Researcher: The site offers two kinds of surface: helices with small and nonpolar side chains, and an extended loop with exposed backbone and arginines. How can a 92-residue minibinder suit both? The target is a Burkholderiaceae protein containing the LigA subunit domain of the extradiol ring-cleavage dioxygenase LigAB.

Target sequence: MAASLDDMALSDEERGKLKALGVSTPFALLSMRRASTEAFDAHIGSARADTIAAQAETLLTDEERDRLSRPAPRLGSLGARLPRKPK

Starting binder: DNYRRERYIFPVKHIDPNGNLVNFLIVLDFAERRDTGERSAVVTIIVLLADGTASAVRQEADPDARLIFRFTGVGATLIVDLRERRVVVRPQ

A model of the two together, with the target as the first chain:
């Protein structure tokens, strides 16, 4: 049984914010929130973030729940400083 | 509080070398201490893959820095110019 954001109780504003992030599934939502809870909550709305995440958790398959129990992959390195040209 | 804060959010799409959509969310947080004028910056970059997996890089930086981030697994280079509040994502 595959779930989508349509199975969640979200406002139109909240759906738009998630679409702008590329989030289309409850799994993607929880994965992003895990990656940076502060940034996700600030973007979606701090007052709603816990409720939205709790909904998404109820919609995960056992396989998705297992994937989230594992450490997140490392996809990038810290940034290096580039020089600037003098004015 | 004793700080003046600004947040800039840049949702950016990228296509990896295999043709898969990758979504970046780049968040620039600036703070200035009201009594001293001392400034600081934090860069947060969240990458979301097509299969729904995500990870993030978070880094304190000089608010006037220009930074390059490599996301080799998705064939992307991000250039973040903190002074100009500008973000560019380009293929490697």
């Amino acid at each position: 049984m595959a779930a989508s954001l349509d199975d969640m109780a979200l406002s139109d504003e909240e759906r738009g914010k998630l679409k702008a992030l590329g989030v289309s599934t409850p799994f993607a939502l929880l994965s992003m929130r895990r990656a940076s809870t502060e940034a996700f909550d600030a973007h979606i709305g701090s007052a709603r973030a816990d409720t939205i995440a709790a909904q998404a958790e109820t919609l995960l398959t056992d396989e998705e729940r297992d994937r989230l129990s594992r450490p997140a992959p490392r996809l990038g390195s810290l940034g290096a400083r580039l020089p600037r040209k003098p004015k | 509080d004793n700080y003046r804060r600004e947040r800039y959010i840049f949702p950016v799409k990228h296509i990896d070398p295999n043709g898969n959509l990758v979504n970046f969310l780049i968040v620039l947080d600036f703070a200035e201490r009201r009594d001293t004028g001392e400034r600081s910056a934090v860069v947060t970059i969240i990458v979301l893959l097509a299969d729904g997996t995500a990870s993030a890089v978070r880094q304190e930086a000089d608010p006037d820095a220009r930074l390059i981030f490599r996301f080799t697994g998705v064939g992307a280079t991000l250039i973040v110019d903190l002074r100009e509040r500008r973000v560019v994502v380009r293929p490697q």

Modeller: Every structure and binding effect here is computed, not measured. The binder's strands 2 to 4 lie against the helices, while strand 5 pairs with the backbone of the target's loop. Each mutant is compared with the template, the best design so far.

Researcher: Does the A65->D mutant lose affinity for the target?

Modeller: No, it is predicted to gain affinity and becomes the template. This loop alanine touches target R81 and hydrogen-bonds through its backbone to target R84. Aspartate gives up that bond but forms a salt bridge with R81, so charge pairing probably helps, although contacts elsewhere also shift.

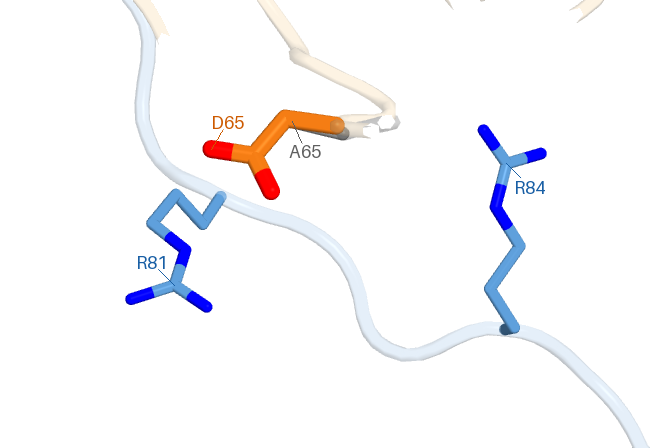
A65->D beside target R81 and R84, with the old side chain gray, the new one orange and target residues blue. The close-ups each come from a single predicted structure, whose polar contacts are dashed; some don't hold up in repeat predictions, and the text doesn't count them.

Researcher: Would ordering L28->A give me a better binder?

Modeller: No, a worse one is predicted. Neither side chain at this strand 2 position contacts the target consistently. Binder P11 loses target A20, but the contacts offer no clear explanation.

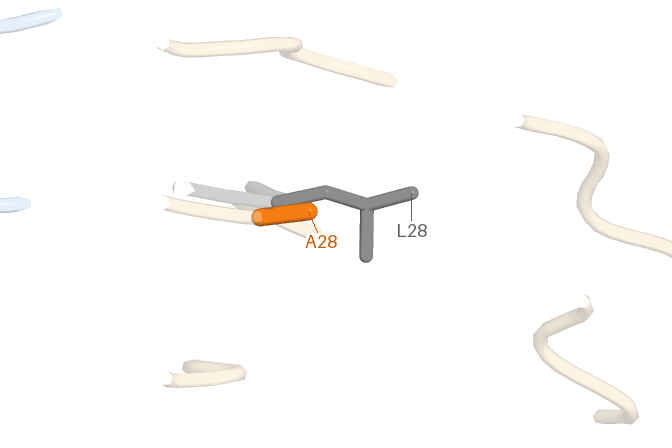
L28->A, with no target residue close enough to draw.

Researcher: Does D29->R/L48->V/V57->L weaken the interaction?

Modeller: Yes, the modelled interaction weakens. Binder R29 turns a like-charge encounter with target E38 into a salt bridge. However, the shorter V48 keeps target M32 while losing G22 and V23, and binder L57 loses target L78. Those losses may outweigh the new charge pair.

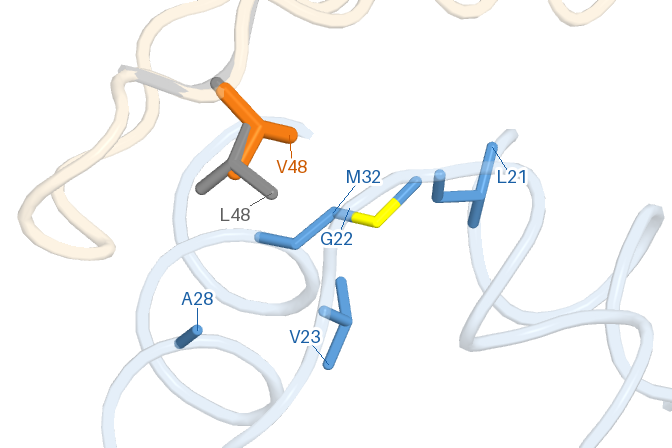
L48->V with target L21, G22, V23, A28 and M32.

Researcher: Compared with the template, does A54->W improve binding?

Modeller: No, predicted binding declines sharply. Alanine on strand 4 sits against target S31 and M32, with a backbone hydrogen bond to S31. Tryptophan reaches target A35 but loses M32 and that bond. Its bulk probably holds the strand away from the helix.

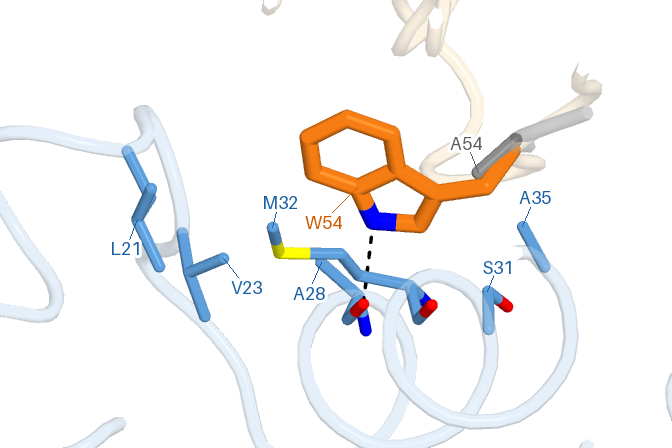
A54->W with target L21, V23, A28, S31, M32 and A35.

Researcher: Suppose I46->Q/A56->F/F71->W were present. Would the binder be poorer?

Modeller: Yes, far poorer in the prediction. Binder I46 covers target M32, S36 and A39; glutamine retains only M32, hydrogen-bonding to its backbone. Binder F56 adds target S36 to A35, and W71 keeps target L75 and G76. Binder A54's bond to target S31 disappears. Lost nonpolar cover and crowding are both plausible causes.

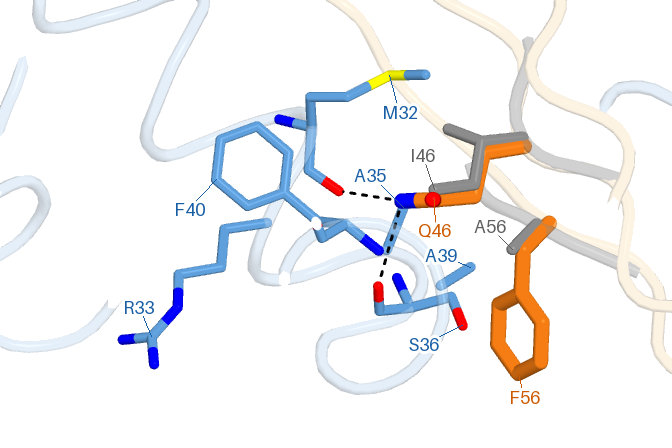
I46->Q and A56->F with target M32, A35, S36 and A39.

Researcher: After P11->L/L28->A/D29->N, does the binder attach better?

Modeller: Yes, it is predicted to attach better, and this becomes the template. Leucine on strand 1 keeps target A20 and also reaches H43. Asparagine removes the negative charge near target E38, while binder A28 still makes no consistent contact. Since L28->A alone fares worse, the other mutations are likelier contributors, but neither is isolated.

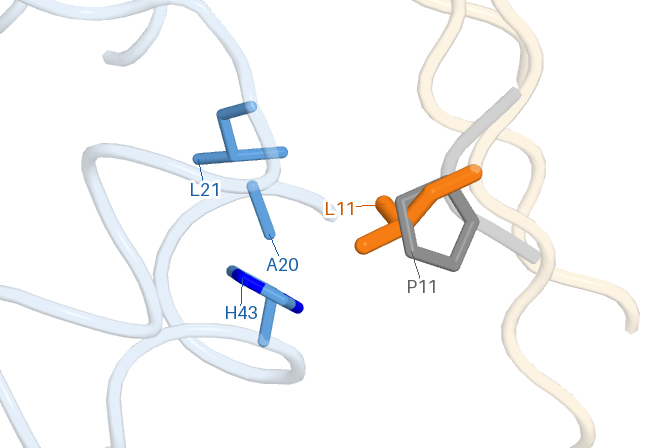
P11->L with target A20, L21 and H43.

Researcher: Does V57->S/D64->Y/I68->W lose affinity?

Modeller: No, predicted affinity is preserved, and the template stays. Serine trades contact with target G76 through L78 for a hydrogen bond to the G76 backbone. Tyrosine replaces a backbone bond to target R84 with contact along R84 through P86. Tryptophan keeps the backbone pairing with target A80 and adds G79. Gains and losses may cancel.

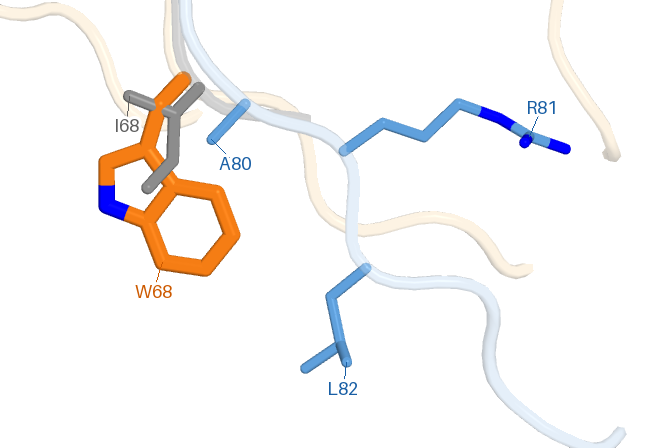
I68->W with target A80, R81 and L82.

Researcher: Would ordering N23->G/Q59->R/I68->L give me a better binder?

Modeller: No, an equivalent one is expected. Glycine only grazes target L21, which asparagine rests against. Arginine keeps the hydrogen bond to target G79 but loses L78 and brings positive charge near R81. Leucine, like isoleucine, pairs with target A80 and touches L82, which suggests the backbone matters most at binder position 68.

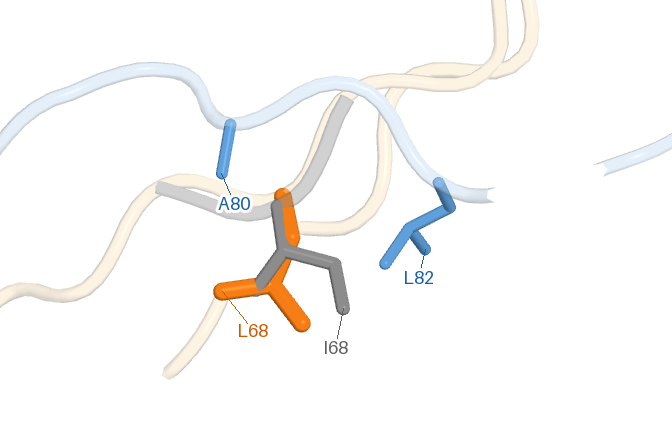
I68->L with target A80 and L82.

Researcher: Does A54->G/V57->F/L67->V weaken the interaction?

Modeller: Yes, it is predicted to weaken. Glycine keeps the backbone bond to target S31 but lacks the methyl group that meets S31 and M32. Phenylalanine leaves target G76 through L78 for L75, and valine scarcely reaches target R81. Binder Q59 also loses its hold, so the fit may loosen on both surfaces.

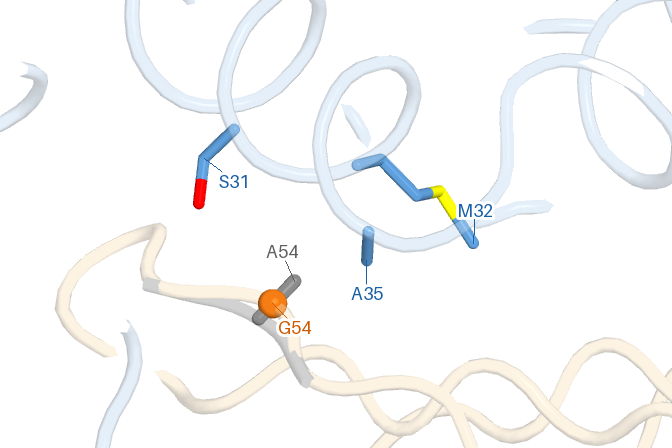
A54->G with target S31, M32 and A35.

Researcher: Against the template, does V47->K/D51->Q/G73->M improve binding?

Modeller: No, computed binding falls steeply and the binder shifts position. Lysine still touches target L75, glutamine keeps the backbone bond to target R67, and methionine newly brushes target S77 and L78. Binder L49 loses target L75. A charge beside that leucine may be unfavorable, but the shift obscures the cause.

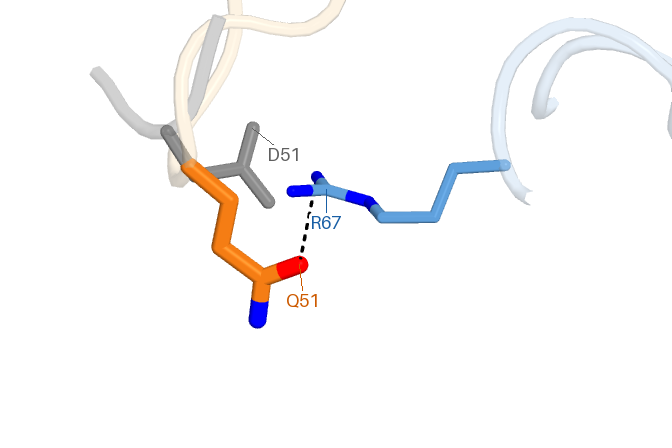
D51->Q with target R67.

Researcher: Suppose R66->Q were present. Would the binder be poorer?

Modeller: No, it is predicted to be about as good. Both residues touch target L82 and pair with its backbone from strand 5. Glutamine removes a positive charge near target R84, so that repulsion appears to cost little.

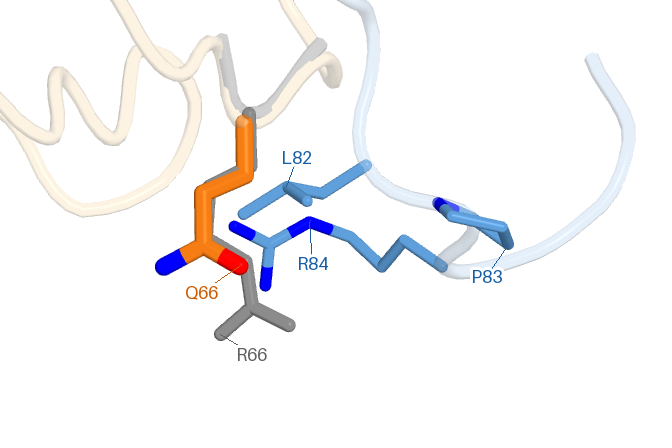
R66->Q with target L82, P83 and R84.

Researcher: After L11->P/A28->L/D65->A, does the binder attach better?

Modeller: No, it attaches less well in the model. These reversions leave only D29->N from the earlier changes. Proline loses target H43, and alanine loses the salt bridge to target R81, although binder D62 forms one instead. Binder position 28 remains out of steady contact. This fits a benefit from L11 and D65 without separating them.

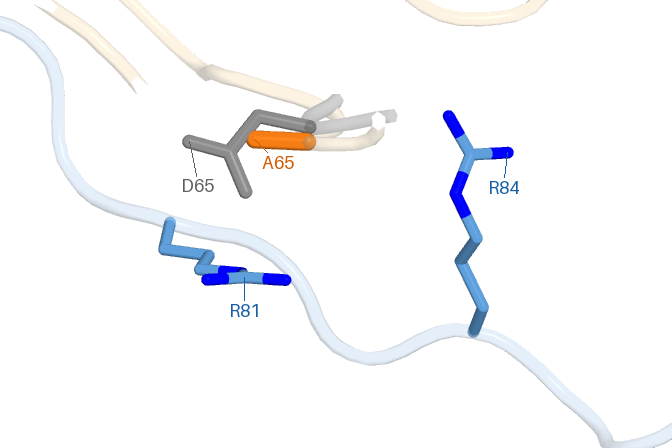
D65->A with target R81 and R84.

Researcher: Does A54->P/R66->W/F69->I lose affinity?

Modeller: Yes, the predicted loss is large, and the complex is too uncertain for new contacts to be read. In the template, these positions meet target S31 and M32, L82, and L78 and G79, respectively. Proline lacks a backbone amide hydrogen and could distort strand 4, but any of the mutations may contribute.

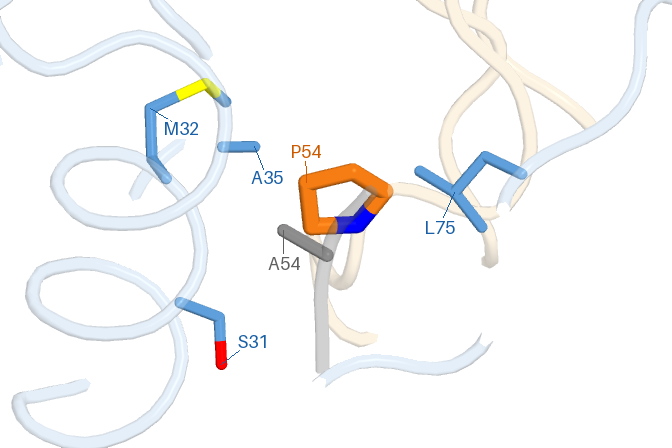
A54->P with target S31, M32, A35 and L75.

Researcher: Would ordering R83->L give me a better binder?

Modeller: No, the prediction is for an equivalent one. Leucine in this binder loop keeps the contact with target R84 and removes the like charge. As with R66->Q, relieving repulsion there seems to gain little.

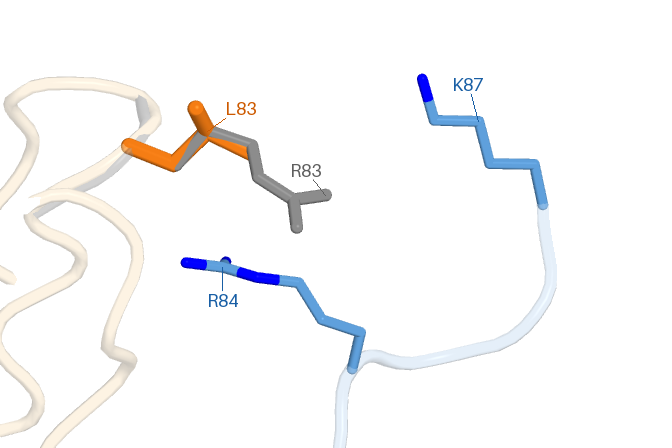
R83->L with target R84 and K87.

Researcher: Does K13->P/A56->V/R70->A weaken the interaction?

Modeller: Yes, the modelled interaction weakens greatly. Proline loses lysine's faint contacts with target K19, A20 and G22. Valine still meets target A35, and alanine still pairs with the target S77 backbone. These small changes hardly explain the drop; proline may disturb strand 1, or valine may crowd the helix.

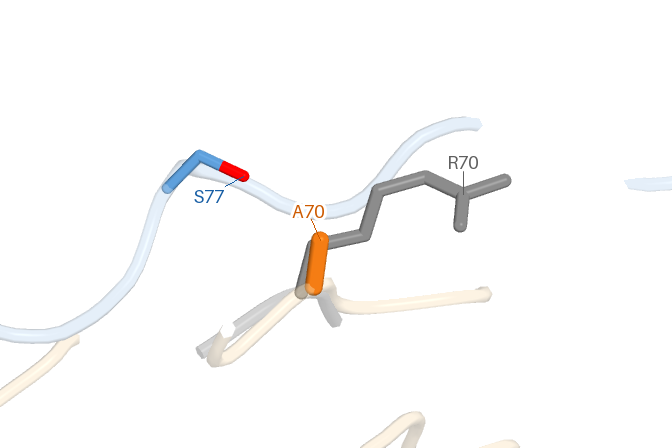
R70->A with target S77.

Researcher: Compared with the template, does V27->E/Q59->N/R70->K improve binding?

Modeller: No, predicted binding is on a par. Glutamate keeps target A39 but approaches the negative E38, which gains a salt bridge with binder R7, perhaps in compensation. The shorter asparagine keeps target L78 but loses G79. Lysine preserves the backbone pairing with target S77.

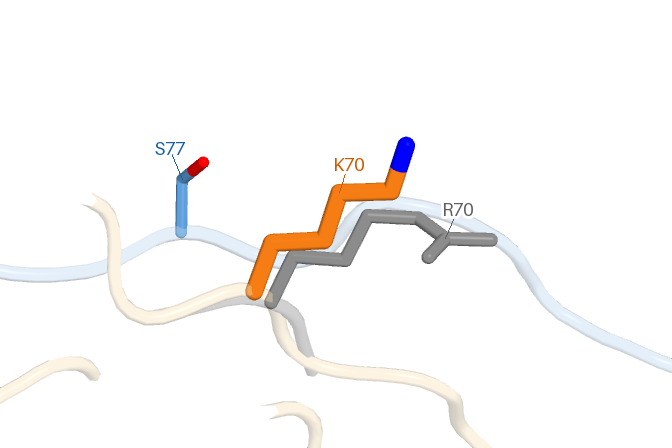
R70->K with target S77.

Researcher: Suppose L25->H/L48->Q/L67->M were present. Would the binder be poorer?

Modeller: Yes, it is expected to be much poorer. Histidine keeps target L21 and M32 but loses A39 and H43. Glutamine keeps target M32 but no longer lies against G22 and V23, and methionine loses target R81. The polar residues hydrogen-bond to the backbones of target L21 and G22, which apparently cannot replace the leucines' nonpolar fit.

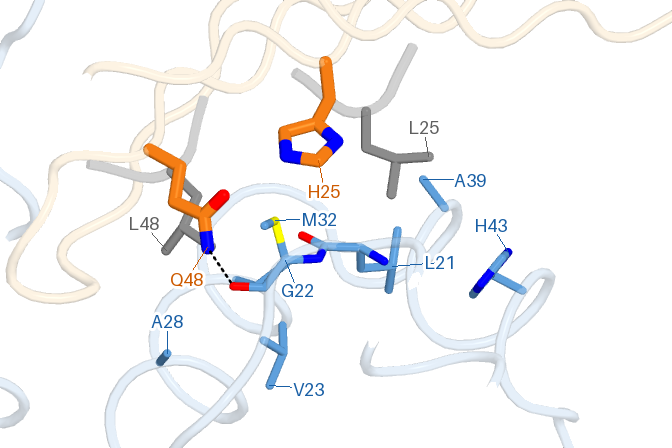
L48->Q and L25->H with target L21, G22, V23, M32, A39 and H43.

Researcher: Which design comes out best, and what does this target want?

Modeller: The best carries P11->L/L28->A/D29->N/A65->D. It is predicted to bind far better than the starting design, with a confidently modelled interface.

Final binder: DNYRRERYIFLVKHIDPNGNLVNFLIVANFAERRDTGERSAVVTIIVLLADGTASAVRQEADPDDRLIFRFTGVGATLIVDLRERRVVVRPQ

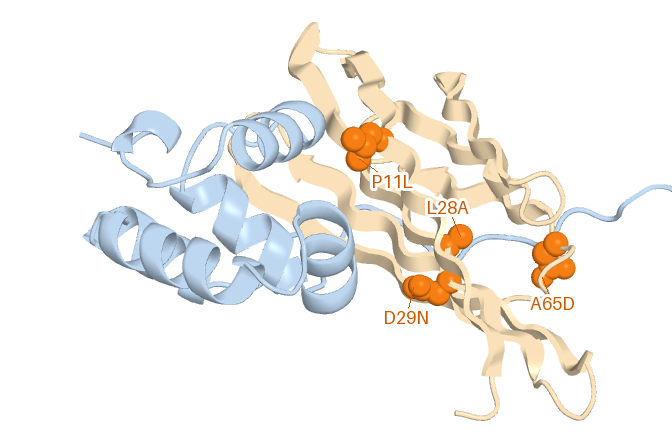
The final complex, target pale blue and binder pale orange, with side chains that differ from the start as orange spheres.

Modeller: Against the helices, the predictions favor nonpolar side chains: binder L25, I46 and L48 around target M32, and L11 reaching target A20 and H43. Binder position 54 suits alanine, probably because it gives contact without crowding, and position 56 may also need to stay small.

Along the target's loop, they favor backbone pairing through binder positions 66, 68 and 70, which tolerate some side-chain variety. The best design also has V47 and F71 against target L75, F69 against target L78, and aspartate at binder position 65 facing target R81. Removing positive charge near target R84 brings no predicted gain.

The predictions argue against bulk at binder position 54. With less certainty, because those mutations come in groups, they also argue against polar residues in the nonpolar patch, larger residues at position 57, and prolines within the strands.